The target is an HTH marR-type domain-containing protein from Bacillales.

Target sequence: MIKHNALSLVAKIRDKANKLIVSELEAKQITGIVPSHGDILMFLYREKQPLSVKALSEKIHRTQPTTTVLINKLEQLGYVERAKDERDSRVSLIVLTERGLGLEPIFLAISQQVNDVIYGGLSEEQSLQLEQLLEQVHSRF

Starting binder: DDERDAINDFMDEFLDFLDEYERRGRDDDDDDDDDDEAEFEAALADFKAQFFQQFGPEALARYF

Structure prediction before any mutation:
């Protein structure tokens, strides 16, 4: 029998994952960072190249103004800086600083810890199915 | 830590507000972008004031 509780479960999972992330950031004495800042950093670590505000906003599923607020804080903290795109000087790219690159091991470890919680009780087939079903549902909004 | 969790919850609401502001302005406001900008600044100041009252000036400086 379908319980129709998927929305409640998604909300609780997100809340608990966010609390785990901020707990681990505090344990590493990183302050002023919320999970959405970490999302930006993680995409920059994964892409291994500078990204525009537009590209980052699409990756983190936030509007460009919200993404700019997040980037401004990361820049204030010294983790990113703005540079001109060499191919088009009218475009600003977000670039990791040496200080921002130094955080990569911490964020990778946090990401792995969150993934261990989410996927650690699932087979590979179940994990793929979970992602497929969530994407299918997400696309209907 | 209850305070840490409360700050994170507040920041989630703040980011959702910023997203909602962008969507509301884009839906149809052809008349006057100045009024929207003033409303955004007032709401931002209100969020910062609430944050300051709840968490204090050191937390405000760290997160805003």
């Amino acid at each position: 029998m379908i319980k129709h509780n998927a929305l409640s479960l998604v909300a609780k999972i997100r809340d608990k994952a966010n609390k785990l992330i901020v707990s681990e950031l505090e344990a590493k004495q990183i302050t002023g960072i919320v999970p959405s800042h970490g999302d930006i950093l993680m995409f920059l670590y994964r892409e291994k190249q500078p990204l525009s505000v537009k590209a980052l906003s699409e990756k983190i599923h936030r509007t460009q103004p919200t993404t700019t607020v997040l980037i401004n804080k990361l820049e204030q903290l010294g983790y990113v800086e703005r540079a001109k795109d060499e191919r088009d000087s009218r475009v600003s790219l977000i670039v990791l600083t040496e200080r921002g690159l130094g955080l990569e091991p911490i964020f990778l470890a946090i990401s792995q810890q969150v993934n261990d919680v989410i996927y650690g009780g699932l087979s590979e087939e179940q994990s793929l199915q979970l992602e497929q079903l969530l994407e299918q549902v997400h696309s209907r909004f | 830590d209850d305070e840490r969790d409360a700050i994170n919850d507040f920041m989630d609401e703040f980011l959702d507000f910023l997203d909602e502001y962008e969507r509301r302005g884009r839906d149809d406001d052809d008349d006057d972008d100045d009024d929207d900008e003033a409303e955004f600044e007032a709401a931002l100041a209100d969020f910062k004031a609430q944050f300051f009252q709840q968490f204090g000036p050191e937390a405000l400086a760290r997160y805003f």

All structures here are predicted, and every verdict on binding is computed from their interfaces rather than measured.

## Candidate 1: L18→K and D19→E

In the binder's first helix, L18 rests on target V69, while D19 forms a salt bridge with target R62 and hydrogen-bonds to T63 and T66. There is reason to expect that L18→K with D19→E makes binding much weaker. No reliable pose emerges. A charge against valine or an overlong acid could each be responsible, and the starting design remains the reference.

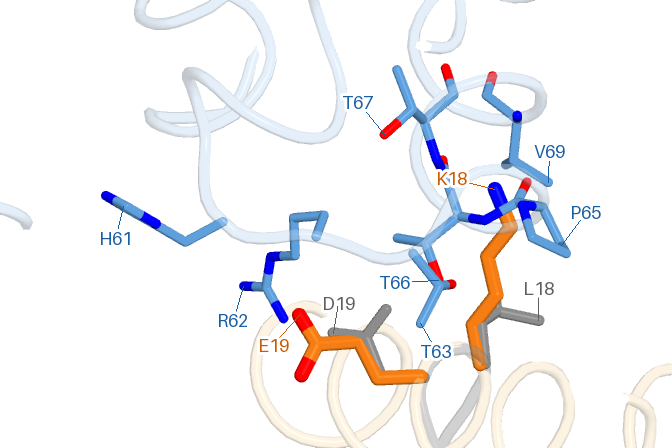
L18→K and D19→E laid onto the earlier pose near target R62, T63, T66 and V69, with old side chains gray, new ones orange and target residues blue. The close-ups each come from a single predicted structure, whose polar contacts are dashed; the text goes by what most predictions agree on, which may be fewer bonds.

## Candidate 2: D5→E and M11→L

On the same helix, D5 lies against target K19 and M11 against V34. Together, D5→E and M11→L give a compromised predicted affinity. Both edits are conservative, yet the binder cannot be placed with confidence, and the blame cannot be divided.

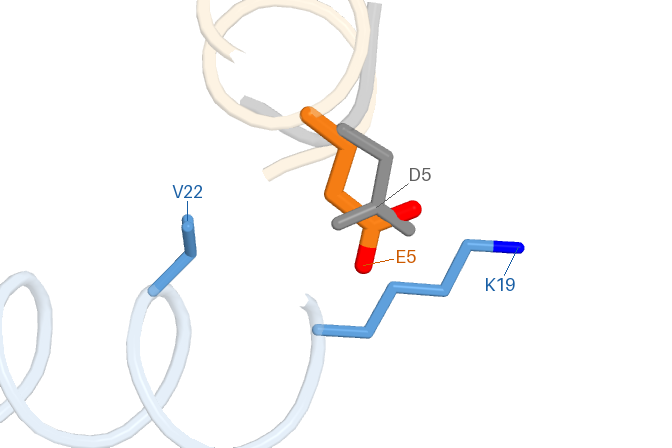
D5→E beside target K19 and V22.

## Candidate 3: R23→Q

Binder R23, late in the first helix, only grazes target T63. R23→Q is expected to leave affinity intact. The glutamine finds no lasting contact, so the arginine probably contributes little. The reference is unchanged.

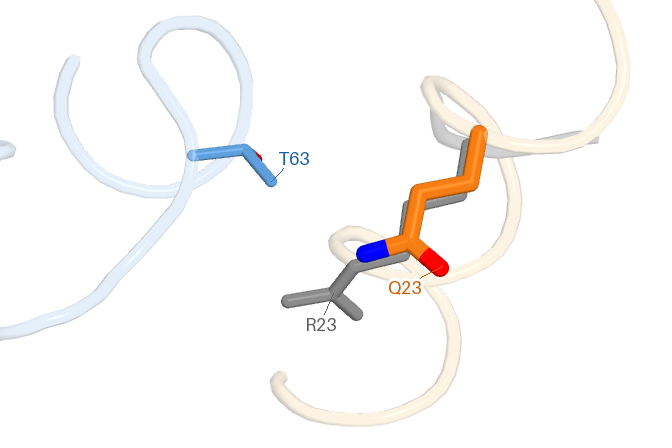
R23→Q near target T63.

## Candidate 4: D1→S and D19→N

The binder's N-terminal D1 sits near the like-charged target E26, and D19 engages target R62, T63 and T66. The form with D1→S and D19→N is predicted to grip just as tightly. S1 hydrogen-bonds to E26, while N19 loses the salt bridge but still bonds to the T63 backbone. A gain may be offsetting a loss, and neither edit is kept.

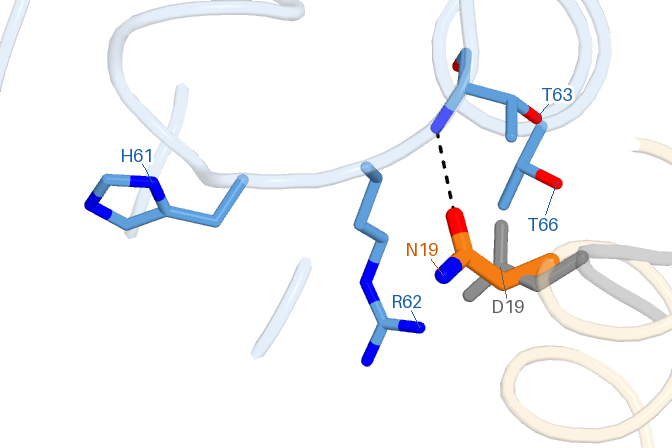
D19→N among target R62, T63 and T66.

## Candidate 5: R62→T

The binder's own R62, in its third helix, hydrogen-bonds through its backbone to target K73. We can expect R62→T to make binding neither stronger nor weaker. Threonine keeps that bond, which needs no particular side chain, and also touches target T31. The reference stands.

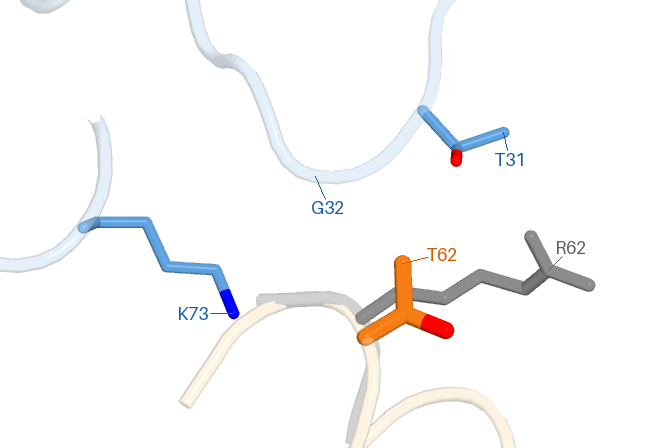
Binder R62→T near target T31, G32 and K73.

## Candidate 6: L15→Q

Binder L15, midway along the first helix, nestles against target R62, T66 and L70. Introducing L15→Q severely compromises the computed affinity. No trustworthy pose remains, probably because a polar amide is poorly suited to burial against L70.

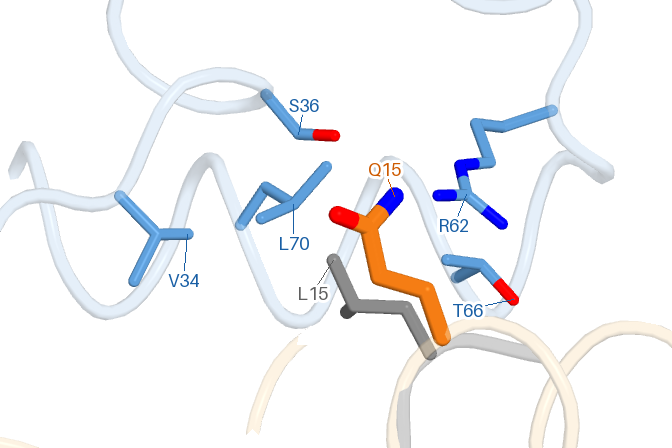
L15→Q laid onto the earlier pose near target R62, T66 and L70.

## Candidate 7: N8→T

Binder N8, in the first helix, leans on target V22. N8→T is expected to raise affinity, and this design becomes the reference. T8 lies against target N18, and binder D9 gains a salt bridge to K19. Threonine's methyl group may suit this partly nonpolar surface better than an amide does.

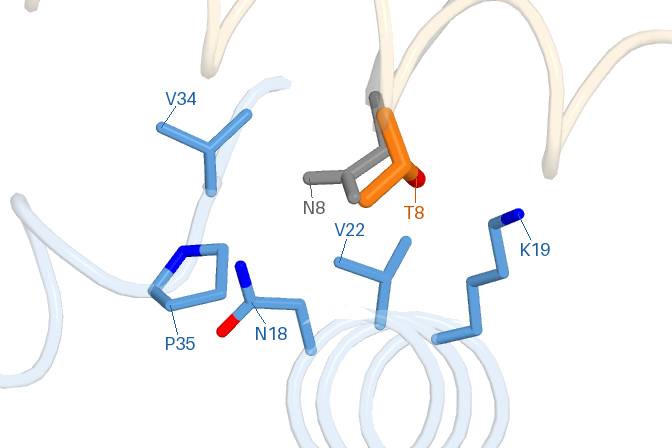
N8→T near target N18, K19 and V22.

## Candidate 8: D19→T

Binder D19 still pairs with target R62 and hydrogen-bonds to T63 and T66. The D19→T form grips less tightly in the prediction. T19 hydrogen-bonds to R62, but the salt bridge and the bonds to both threonines disappear. Asparagine retained the T63 backbone bond, so shape and reach may matter here as well as charge.

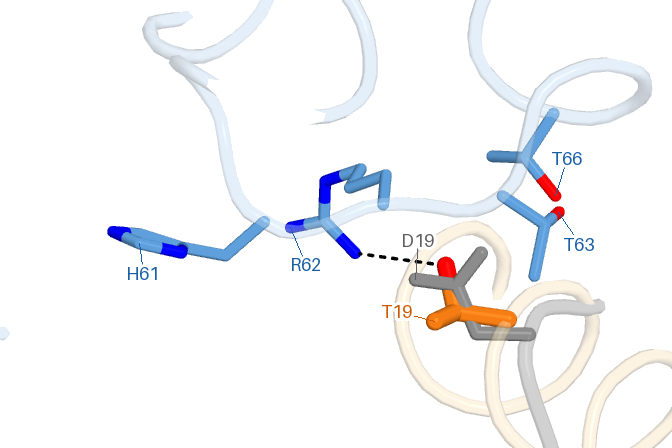
D19→T facing target R62, T63 and T66.

## Candidate 9: L15→I and F40→Y

Binder L15 contacts target R62, T66 and L70, while F40, in the second helix, covers P65 and V69. There is reason to expect weaker binding from L15→I with F40→Y. I15 gains target S36 but loses T66, and Y40 has no stable contact. Either the altered branching or the added hydroxyl could be disturbing the fit.

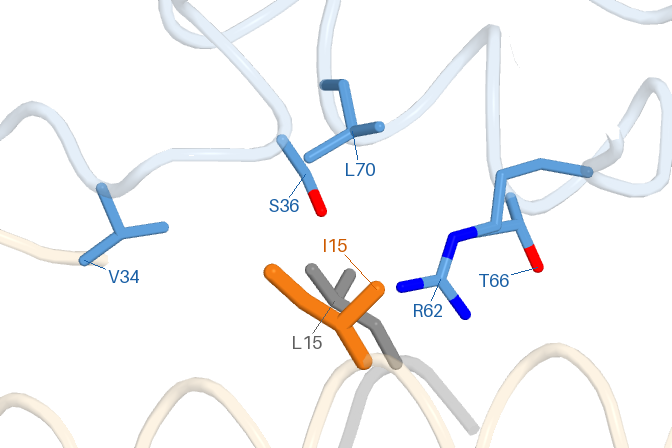
L15→I among target S36, R62, T66 and L70.

## Candidate 10: D19→T and F40→M

Binder D19 holds target R62, T63 and T66, and F40 sits on P65 and V69. With D19→T and F40→M, predicted affinity is badly compromised. T19 merely rests on R62, and M40 leaves its patch, although binder E22 picks up bonds to T63 and T66. The drop exceeds that of D19→T alone, suggesting that the phenyl ring matters too.

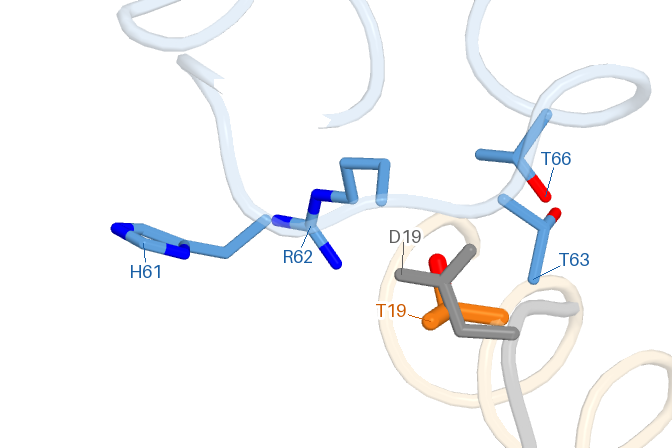
D19→T near target H61, R62, T63 and T66.

## Candidate 11: D9→E

Binder D9, in the first helix, pairs with target K19 but lies near the acidic D15. D9→E is expected to preserve affinity. Glutamate adds some packing on K19 while keeping both the attraction and the repulsion, which probably explains the tie. The reference keeps D9.

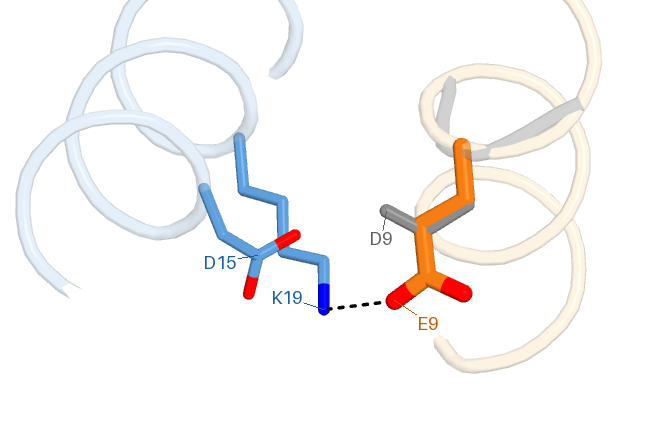
D9→E near target D15 and K19.

## Candidate 12: F14→M

Binder F14, in the first helix, has no persistent contact with the target. The F14→M form is modelled to grip more tightly and becomes the reference. M14 makes no steady contact either. Binder T8 now touches target V22, but it also did so in candidate 11 without benefit, so the contacts do not explain the gain.

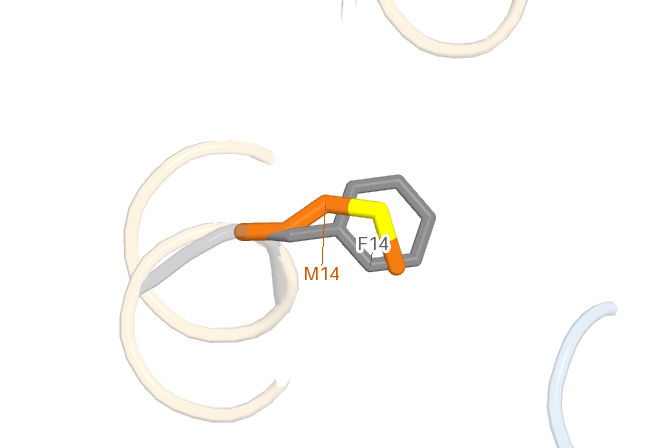
F14→M, with no target residue close enough to be drawn.

## Candidate 13: L15→F

Binder L15 lies against target R62, T66 and L70. L15→F can be expected to make binding neither stronger nor weaker. The ring retains T66, L70 and a backbone bond to R62, and trades packing on R62 for H37. The site apparently has room for a larger hydrophobic group, but the reference stays as it is.

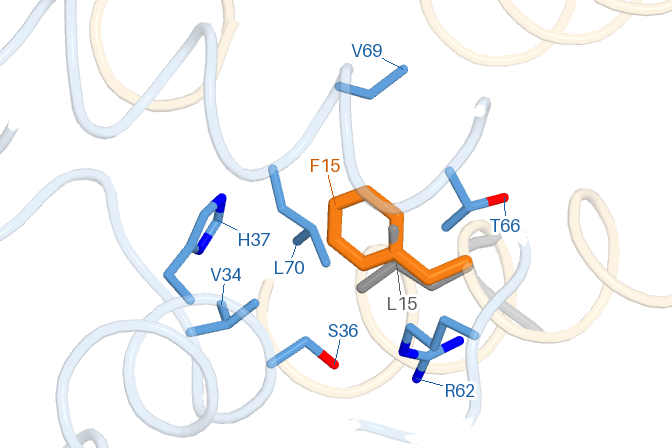
L15→F among target H37, R62, T66 and L70.

## Candidate 14: L18→Y and L44→G

In the reference, binder L18 just brushes target T66, and L44, in the second helix, just brushes V69. Introduced together, L18→Y and L44→G compromise the predicted affinity. Y18 contacts T66 and V69, G44 has no steady partner, and binder L15 loses target R62. The bulky ring may shift the first helix, or glycine may loosen the second.

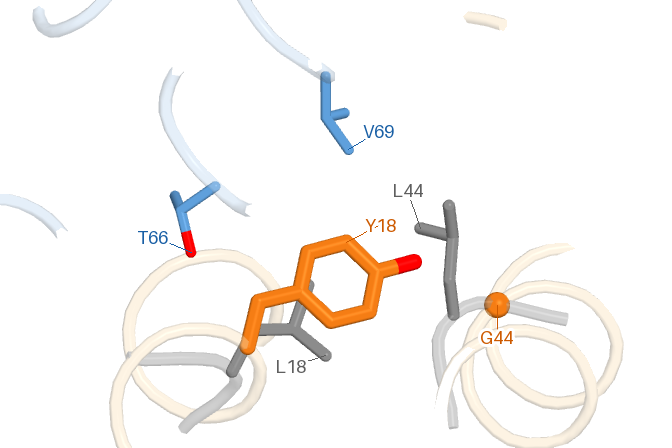
L18→Y and L44→G near target T66 and V69.

## Candidate 15: D9→E

With M14 in place, binder D9 still pairs with target K19 near D15. D9→E is expected to leave affinity intact. E9 keeps both interactions and binder D12 gains a salt bridge to target R62, too little, it seems, to displace the reference.

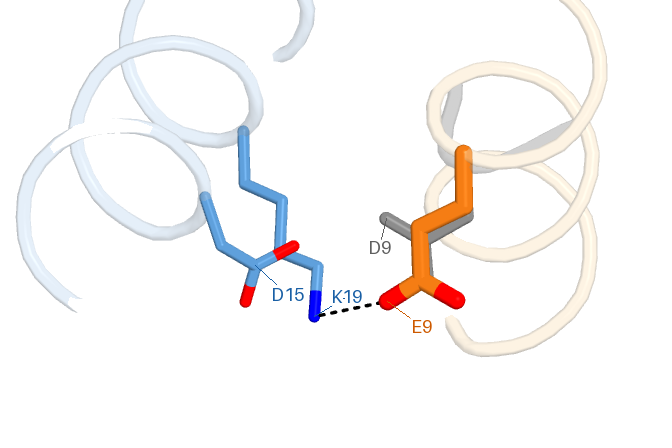
D9→E beside target D15 and K19.

## Candidate 16: E22→Q

Binder E22, late in the first helix, rests on target T63 and P65. The E22→Q form is predicted to hold on just as tightly and is not adopted. Glutamine makes the same contacts, suggesting that they do not depend on charge.

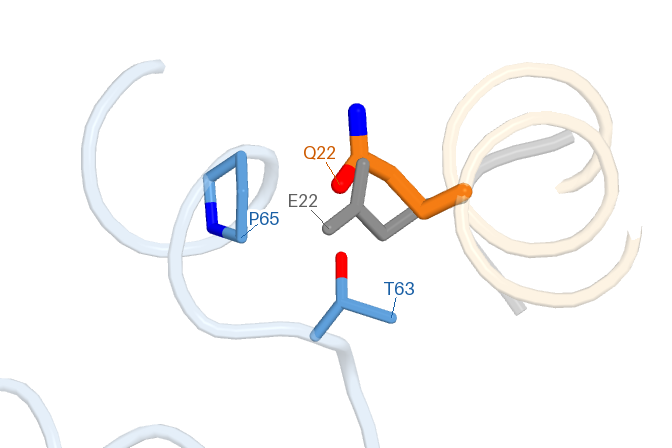
E22→Q against target T63 and P65.

## Candidate 17: D12→E and L15→F

In the first helix, binder D12 forms a salt bridge with target R14, and L15 contacts R62, T66 and L70. There is reason to expect that D12→E with L15→F makes binding stronger, and both enter the reference. E12 bridges target R14 and R62, packs against P35 and hydrogen-bonds to S36. F15 covers S36, H37, T66 and L70, while binder T8 moves from N18 to V34 and P35. Since L15→F alone was neutral, the glutamate's longer reach is the likely cause, though it may need the ring beside it.

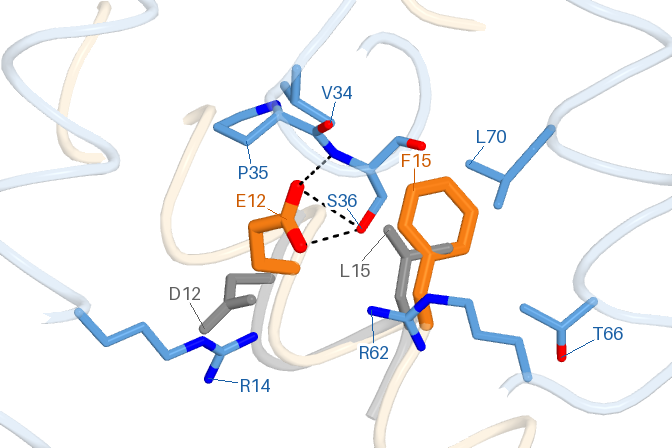
D12→E and L15→F among target R14, P35, S36, R62, T66 and L70.

## Candidate 18: E22→Q

In the updated reference, binder E22 still lies on target T63 and P65. E22→Q gives a conserved computed affinity. Both contacts persist, so the charge again looks dispensable, and the reference keeps E22.

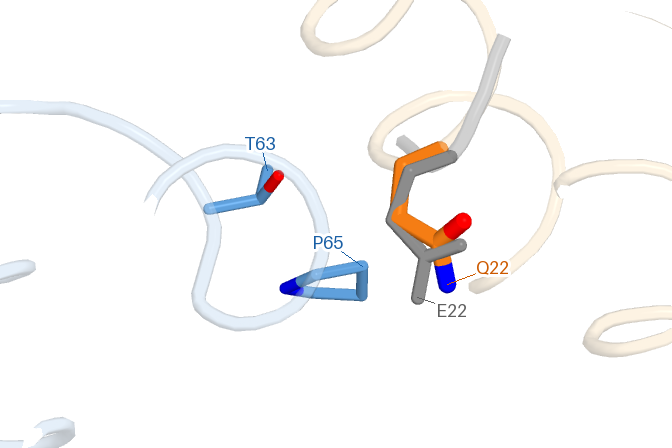
E22→Q beside target T63 and P65.

## What the predictions favor

Candidate 17 is the best design, carrying N8→T, D12→E, F14→M and L15→F. Its interface is modelled with confidence, and its predicted binding is far stronger than that of the starting design.

Best design: DDERDAITDFMEEMFDFLDEYERRGRDDDDDDDDDDEAEFEAALADFKAQFFQQFGPEALARYF

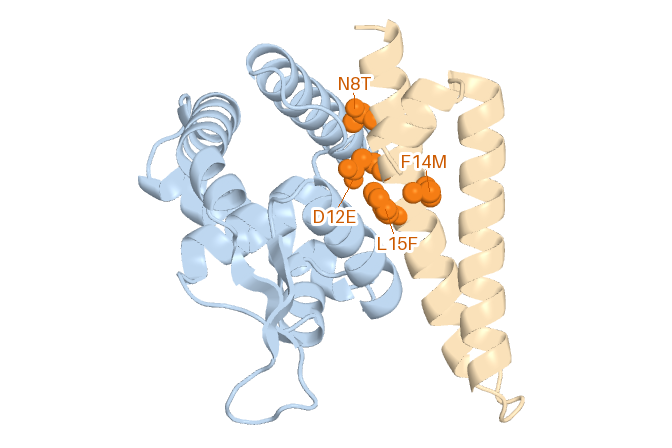
The whole final complex, with the target pale blue, the binder pale orange and side chains that differ from the start as orange spheres.

The predictions favor a binder whose first helix presents acids to the target's R14 and R62. Glutamate at binder position 12 reaches both, as does D16, and aspartate at 19 ties target R62 to T63 and T66. Between them, position 15 wants leucine or phenylalanine against target T66 and L70. Threonine at 8 and methionine at 11 cover the nonpolar surface around target V22, V34 and P35, and binder F40 covers P65 and V69. Methionine is preferred to phenylalanine at binder position 14, for reasons that remain unclear, while positions 9, 22, 23 and 62 tolerate the substitutions tried.

The clearest things to avoid are glutamine at binder position 15 and threonine at 19. Replacing binder F40 also looks costly, and changes at 5, 11, 18 and 44 deserve caution, though all of these were tested only in paired edits.